Shaping a nanobody against a bacterial four-helix bundle

A methionine sits at the heart of this site on a bacterial four-helix bundle protein, with a tryptophan on a neighboring helix and charged residues around the edges. All structures and outcomes here are computed rather than measured, so read every effect on binding as a prediction.

Target sequence: MKEQKFRKLDVWNKAMDFVEEVYEVTNKFPPKEMYGLTSQLRRSAISIAMNIAEGSGSGSDAEFNRFLNISLRSSYEVMCGIELARRLEYCNESQVDNLLKKCDELSAMISGLKKKLKADS

Starting nanobody: QLQLVESGGGLVQAGGSLRLSCTASGRTAMVGWFRQGPGKEREFVALIIVKFDYPYYADSVKGRFTISRDNAKNTLYLQMNSLKSEDTAVYYCAASREYIANLLGMDYWGKGTRVTVSS

The predicted pose of the binder on its target:
Amino acid sequence: MKEQKFRKLDVWNKAMDFVEEVYEVTNKFPPKEMYGLTSQLRRSAISIAMNIAEGSGSGSDAEFNRFLNISLRSSYEVMCGIELARRLEYCNESQVDNLLKKCDELSAMISGLKKKLKADS
Amino acid sequence: QLQLVESGGGLVQAGGSLRLSCTASGRTAMVGWFRQGPGKEREFVALIIVKFDYPYYADSVKGRFTISRDNAKNTLYLQMNSLKSEDTAVYYCAASREYIANLLGMDYWGKGTRVTVSS
Repeated sequence: MKEQKFRKLDVWNKAMDFVEEVYEVTNKFPPKEMYGLTSQLRRSAISIAMNIAEGSGSGSDAEFNRFLNISLRSSYEVMCGIELARRLEYCNESQVDNLLKKCDELSAMISGLKKKLKADS
Repeated sequence: QLQLVESGGGLVQAGGSLRLSCTASGRTAMVGWFRQGPGKEREFVALIIVKFDYPYYADSVKGRFTISRDNAKNTLYLQMNSLKSEDTAVYYCAASREYIANLLGMDYWGKGTRVTVSS
């Protein structure tokens, strides 16, 4: 079943792990960012995972693909927010490189899943 | 064995408001509201990712419904405003002790509470 497949998929687990990392990093951001960059990064990171989850329950591969597009766009929003965090000196280069690498990996996995769904339909 | 007890359903006129409650007997990682309207399949409404205290909504209720959680009471709330006849359904509280990708695959479900929106 698609539900069992995505419950155990690497992309789901990696997306949730990534959300935890974003929360850990943004915990150290200045309090003035609580409703700014911190909030946007957290929202965008959760959007990656939650659109995979909502799409997996949608009932069709076409609908799942549409949710996966939202996940991809959210990953780009996270990358932009991480780059801004670097420029504002909220993150050091090692933290930035780690987060960008993981976000790139997620984006690639989501793209691969979209291609698989298109090929199987 | 996690138990979920819903309350707060009832009859309300279109445009009105209603607040649902769900008390959980134990720890949850994800907890939320689902609904099943007459002749329809069960659908996702809203949930909270407990560790992050983060609400997530279906598009159909965004801006009208607000989900919240009282950590001390282990109670989940759904504030429903600007109710429409299409919101008529049995509302279920559901939860999982772990994160799950398929939201309809929640491990634990309440018995449901009926909401009827009249014109």

Numbering is sequential along each chain, not by an antibody scheme, and residues are the binder's unless labelled as the target's. Initially, Leu47, Ile49, Tyr56 and Leu103 surround target Met50, while Tyr99 and Ala101 in the third binding loop (CDR3) meet target Trp12. Each candidate is compared with the parent, the best design so far.

Candidate 1. Ile100 in CDR3 rests against target Arg7. Does valine in place of Ile100 enhance binding? Result: Yes, predicted binding improves, and this becomes the parent. Valine leaves that arginine and grazes target Trp12 and Ala53, so the shorter side chain may let the loop settle differently.

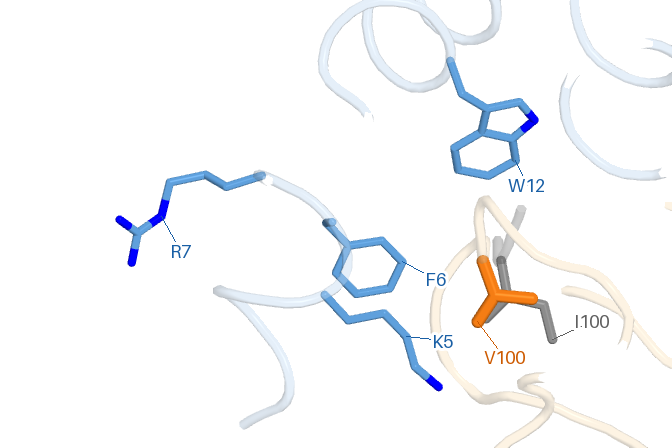
Valine (orange) in place of Ile100 (gray), with target Lys5, Phe6, Arg7 and Trp12 in blue. These views use one predicted model apiece and draw its polar contacts as dashes; the text follows the consensus of the predictions, so the two can differ.

Candidate 2. Leu104 only brushes target Gly57. Could asparagine in place of Leu104 cost the binder some grip? Result: Yes, the modelled grip loosens, and the parent stays. Asparagine finds no lasting contact, suggesting that even a light nonpolar touch helps here.

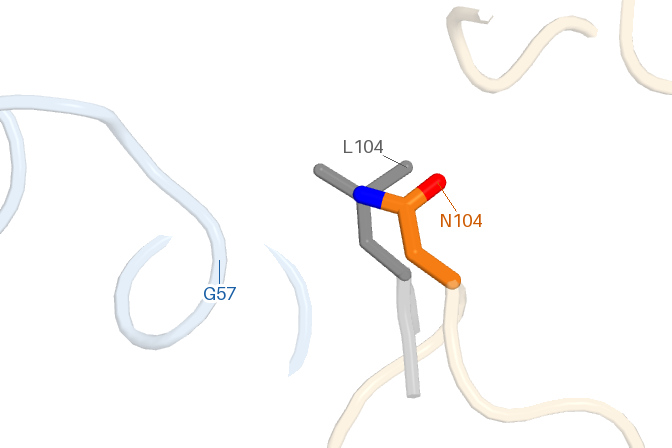
Asparagine in place of Leu104, with target Gly57.

Candidate 3. Leu103 lies against target Met50, Ala53 and Glu54. Would methionine in place of Leu103 be preferred? Result: No, the parent is predicted to bind better. Methionine keeps the latter two contacts but misses target Met50, which binder Met30 also stops touching. Leucine's forked tip probably fills this spot better than an unbranched chain.

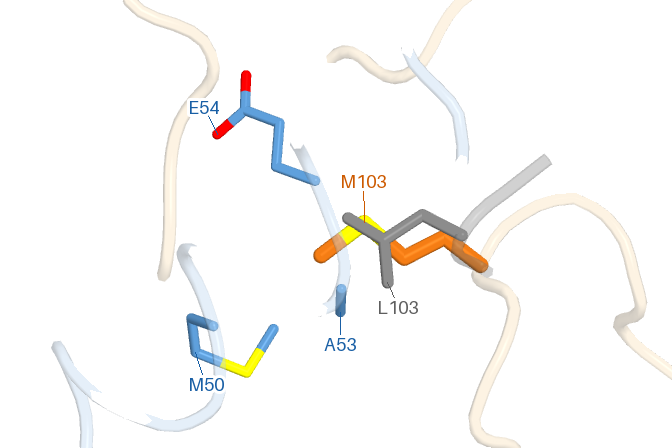
Methionine in place of Leu103, with target Met50, Ala53 and Glu54.

Candidate 4. Neither Val31 nor Arg97 touches the target consistently. Do isoleucine in place of Val31 and glutamate in place of Arg97 enhance binding? Result: No, computed binding is about the same, and neither is kept. Both new residues also lack steady contacts, which may explain the tolerance.

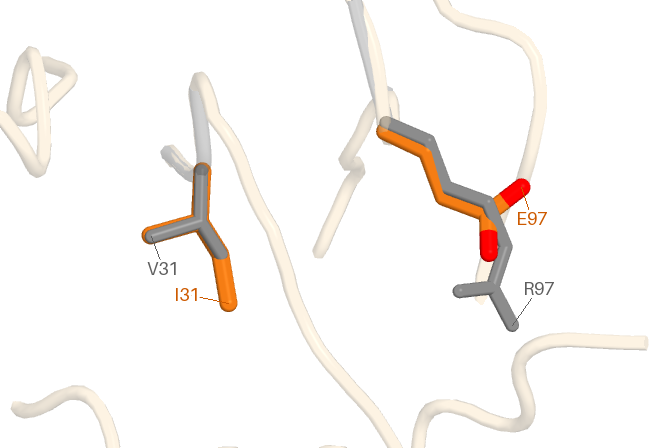
Isoleucine in place of Val31 and glutamate in place of Arg97, with no target residue near enough to draw.

Candidate 5. Could isoleucine in place of Leu103, which meets target Met50, Ala53 and Glu54, weaken the hold? Result: Yes, the predicted hold weakens, so leucine stays. Isoleucine reaches only target Glu54, and Met30 loses target Met50, although Ile49 gains target Met16. These isomers are similarly hydrophobic, so the position of the branch seems to matter.

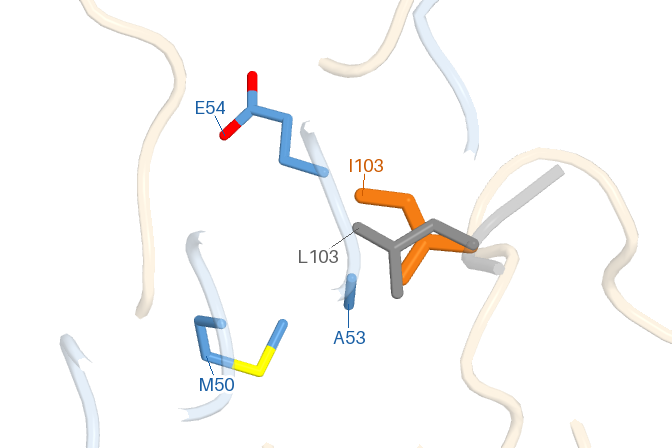
Isoleucine in place of Leu103, with target Met50, Ala53 and Glu54.

Candidate 6. Ala101 nestles against target Leu9 and Trp12, and its backbone hydrogen-bonds to target Ser56. Would glycine in place of Ala101 be preferred? Result: No, the parent is expected to bind far better. No reliable binding arrangement emerges. Removing the methyl group probably both sacrifices packing and makes the loop floppier.

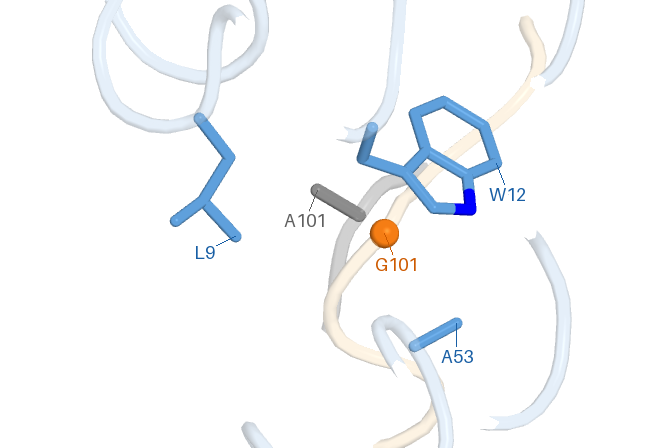
Glycine in place of Ala101, overlaid on the parent's pose, with target Leu9, Trp12 and Ala53.

Candidate 7. Tyr99 covers target Trp12 and Met16. Does glutamate in place of Tyr99 enhance binding? Result: No, predicted binding falls sharply, and the parent stands. The complex cannot be modelled with confidence, plausibly because a charged group sheds water at great cost against this nonpolar patch.

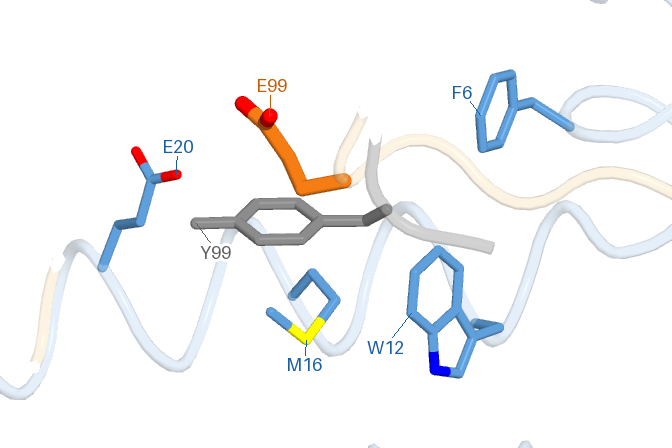
Glutamate in place of Tyr99, overlaid on the parent's pose, with target Trp12, Met16 and Glu20.

Candidate 8. Could leucine in place of Tyr99, the ring on target Trp12 and Met16, cost some grip? Result: No, the modelled grip tightens, making this the parent. Leucine touches only target Trp12, but Asn102 now meets target Ser56, and Leu103 forms a backbone-to-backbone hydrogen bond with target Ala53. A smaller hydrophobic residue may let the loop sit closer.

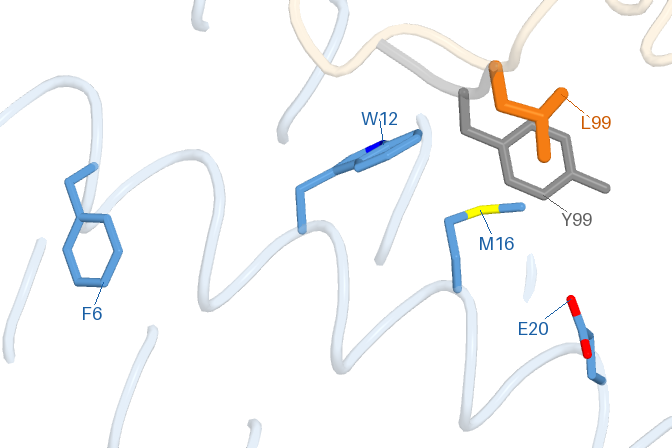
Leucine in place of Tyr99, with target Phe6, Trp12, Met16 and Glu20.

Candidate 9. Glu98, salt-bridged to target Arg7 at the start, has no steady partner in this parent. Would serine in place of Glu98 be preferred? Result: No, the parent's predicted binding is far better. The candidate has no dependable placement on the target, a loss the contacts do not explain.

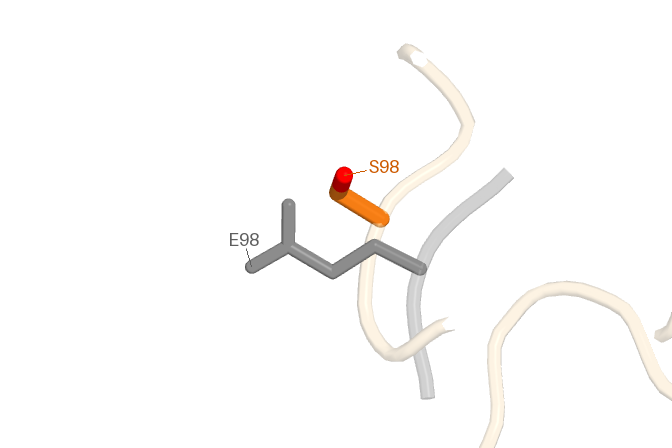
Serine in place of Glu98, with no target residue near enough to draw.

Candidate 10. Met30 and Leu47 both press on target Met50. Do valine in place of Met30 and tryptophan in place of Leu47 enhance binding? Result: No, computed binding is far poorer, and both are dropped. No convincing complex forms. Valine may leave a gap or tryptophan may crowd the methionine, but their effects cannot be separated.

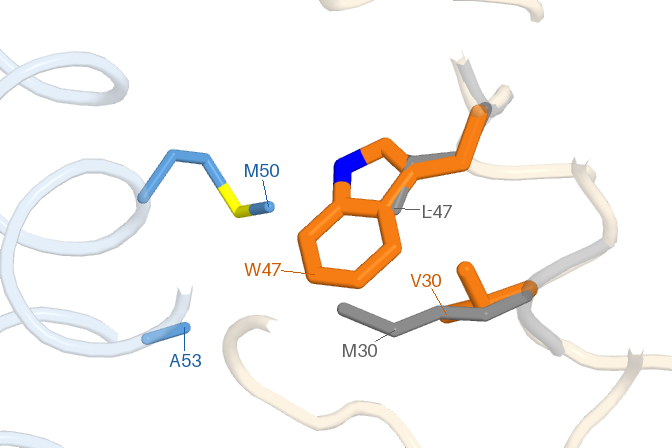
Valine in place of Met30 and tryptophan in place of Leu47, overlaid on the parent's pose, with target Met50 and Ala53.

Candidate 11. Leu104 now sits against target Gly57. Could asparagine in place of Leu104 loosen this parent's grip? Result: No, the predicted grip stays about as before, and the parent is retained. Asparagine hydrogen-bonds to that glycine's backbone, and Asp59 gains a salt bridge to target Arg66. These bonds, absent in candidate 2, may offset the lost packing.

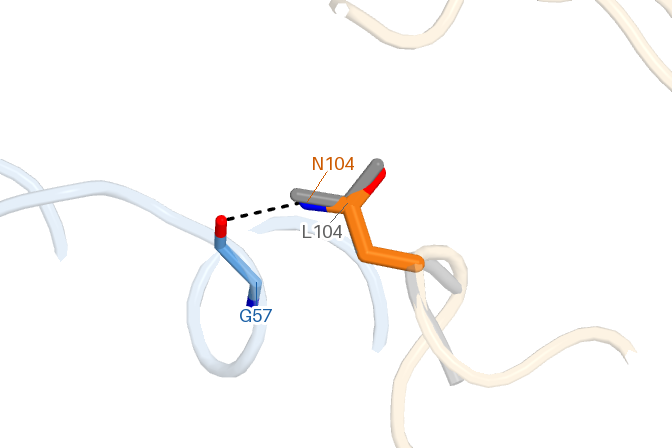
Asparagine in place of Leu104, with target Gly57.

Candidate 12. Ile49 leans on target Met50. Would methionine in place of Ile49 be preferred? Result: No, the parent is predicted to bind far better. Methionine reaches target Met16, Ile46 and Met50, and Phe52 gains target Met16. However, Met30 loses target Met50, and both contacts gained in candidate 8 vanish. The longer chain seems to add contacts at its neighbors' expense.

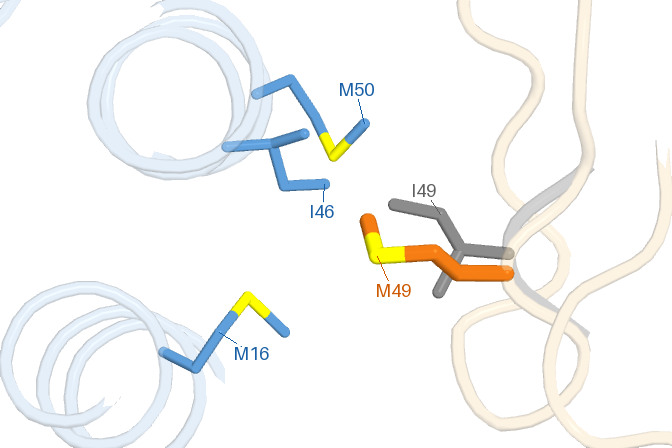
Methionine in place of Ile49, with target Met16, Ile46 and Met50.

Candidate 13. Glu98 and Gly105 both lack steady target contacts. Do serine in place of Glu98 and glutamate in place of Gly105 enhance binding? Result: Yes, predicted binding improves, and the pair is carried forward. Neither engages the target steadily, but Asn102 gains a hydrogen bond to the backbone of target Ser56. Since Ser98 alone fares badly, Glu105 appears to make the difference, perhaps by stiffening the loop or attracting nearby target Lys5.

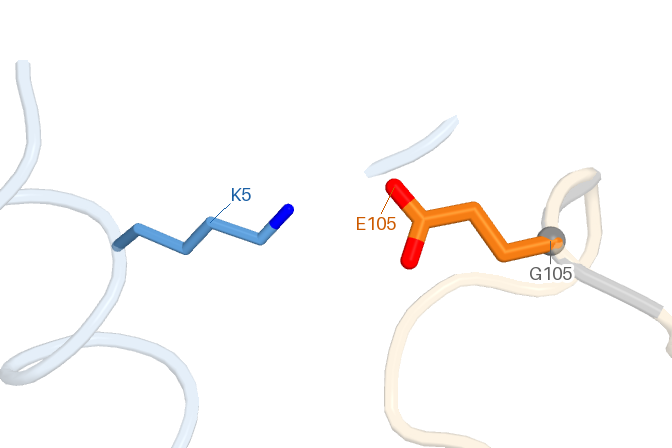
Glutamate in place of Gly105, with target Lys5.

Candidate 14. Could threonine in place of Glu105, which has no fixed target partner, cost some grip? Result: Yes, the modelled grip loosens greatly, so glutamate stays. Threonine also lacks a partner, the binder shifts, Asn102 loses its packing against target Ser56, and Leu103 loses its backbone bond to target Ala53. Charge or loop shape may matter here without direct contact.

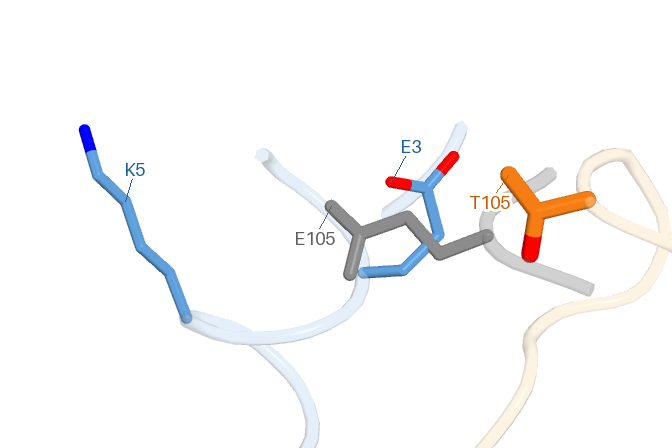
Threonine in place of Glu105, with target Glu3 and Lys5.

Candidate 15. Ala101 touches target Trp12 and bonds through its backbone to target Ser56, while Glu105 has no steady contact. Would valine in place of Ala101 with serine in place of Glu105 be preferred? Result: No, predicted binding strongly favors the parent. Valine meets target Leu9, Trp12 and Ala53, and Phe52 gains target Glu20, but positions 101 and 102 release target Ser56, and Met30 loses target Met50. Extra bulk, lost charge or both could be responsible.

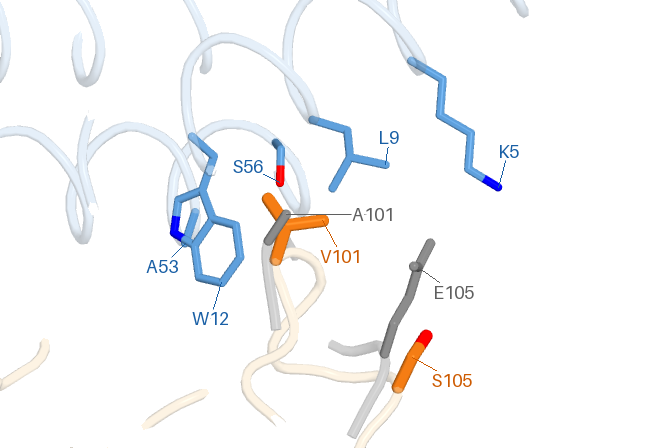
Valine in place of Ala101 and serine in place of Glu105, with target Lys5, Leu9, Trp12, Ala53 and Ser56.

Candidate 16. Tyr54 lies across target Arg43 and Ile46. Does alanine in place of Tyr54 enhance binding? Result: No, computed binding is essentially unaltered, and tyrosine stays. Alanine keeps only target Ile46, while Phe52 gains target Glu20, so the ring appears dispensable.

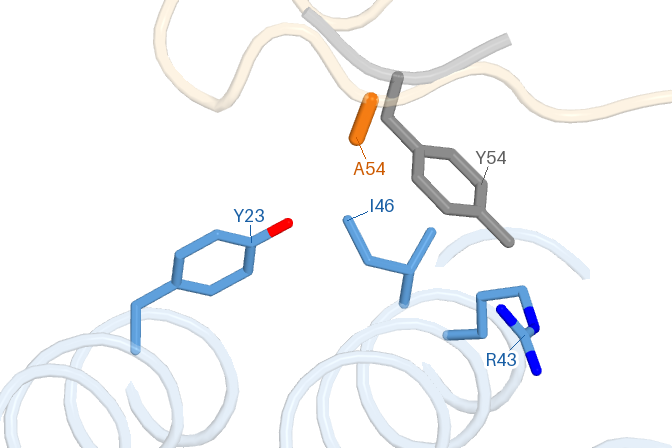
Alanine in place of Tyr54, with target Tyr23, Arg43 and Ile46.

Candidate 17. Asn102 touches target Ser56 and hydrogen-bonds to its backbone, while Leu104 rests on target Gly57. Could histidine in place of Asn102 and serine in place of Leu104 weaken the hold? Result: Yes, the predicted hold is far weaker, and neither is kept. Histidine meets target Lys8 and bonds to target Ser56, serine merely skims target Gly57, and Leu103 loses its backbone bond to target Ala53. Either substitution might unseat the loop.

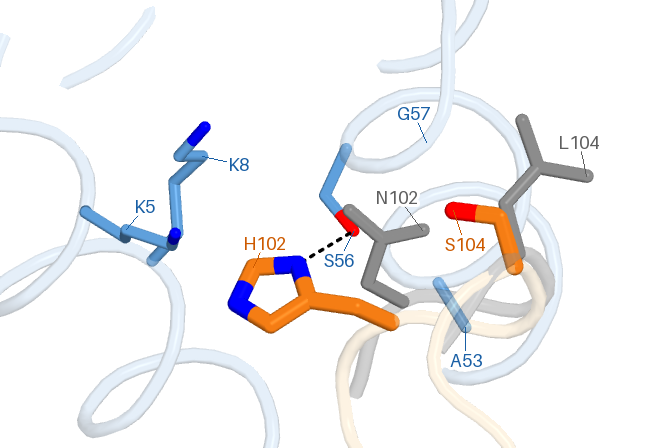
Histidine in place of Asn102 and serine in place of Leu104, with target Lys8, Ala53, Ser56 and Gly57.

Candidate 18. Ile49 contacts target Met50, and Val100 grazes target Trp12 and Ala53. Would tyrosine in place of Ile49 with phenylalanine in place of Val100 be preferred? Result: No, the parent is expected to bind far better. The binder's placement becomes uncertain, possibly because one or both rings are too large.

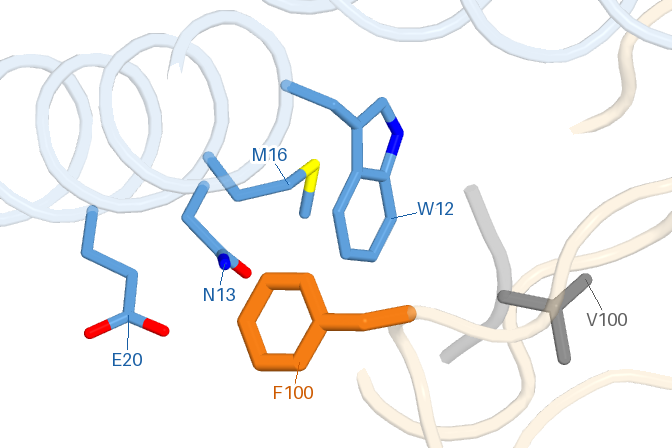
Phenylalanine in place of Val100, overlaid on the parent's pose, with target Trp12, Asn13, Met16 and Glu20.

Candidate 19. Tyr56 lies against target Met50 and Glu54 and hydrogen-bonds to target Asn51 and Glu54. Does asparagine in place of Tyr56 enhance binding? Result: No, predicted binding drops steeply, and tyrosine stays. No trustworthy complex emerges. Asparagine is probably too short to supply both the ring's packing and the hydroxyl's reach.

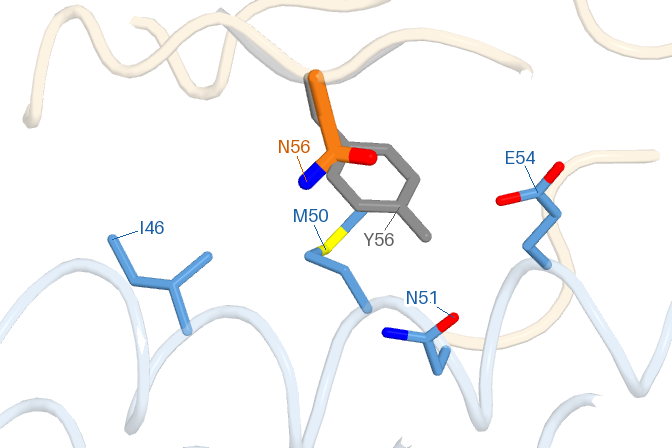
Asparagine in place of Tyr56, overlaid on the parent's pose, with target Ile46, Met50, Asn51 and Glu54.

The best design overall is candidate 13, which has a confidently modelled interface and is predicted to bind far better than the start. It carries serine in place of Glu98, leucine in place of Tyr99, valine in place of Ile100 and glutamate in place of Gly105.

Final sequence: QLQLVESGGGLVQAGGSLRLSCTASGRTAMVGWFRQGPGKEREFVALIIVKFDYPYYADSVKGRFTISRDNAKNTLYLQMNSLKSEDTAVYYCAASRSLVANLLEMDYWGKGTRVTVSS

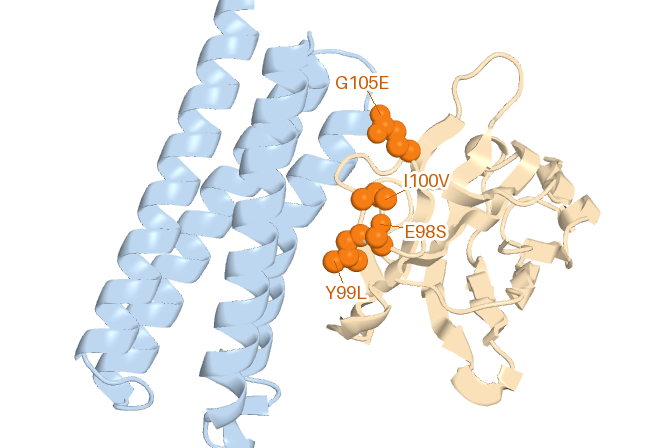
The final complex, with the target pale blue, the binder pale orange and the substituted side chains as orange spheres.

What does this target want from a binder? The predictions favor a fitted hydrophobic collar around target Met50, made of Met30, Leu47, Ile49, Leu103 and Tyr56, whose hydroxyl also suits target Asn51 and Glu54. Phe44, Phe52 and the salt bridge from Lys51 to target Glu20 extend the interface, though no candidate tests them.

In CDR3, the predictions favor compact nonpolar residues near target Trp12: leucine at 99, valine at 100 and alanine at 101. They also favor preserving the hydrogen bonds from positions 101 to 103 to target Ser56 and Ala53, and keeping glutamate at 105 alongside Ser98. Position 54 tolerates alanine, while asparagine at 104 depends on the surrounding loop.

The predictions argue against negative charge at 99, glycine at 101, a short polar residue at 56, and reshaping Ile49 or Leu103, even with similarly hydrophobic side chains.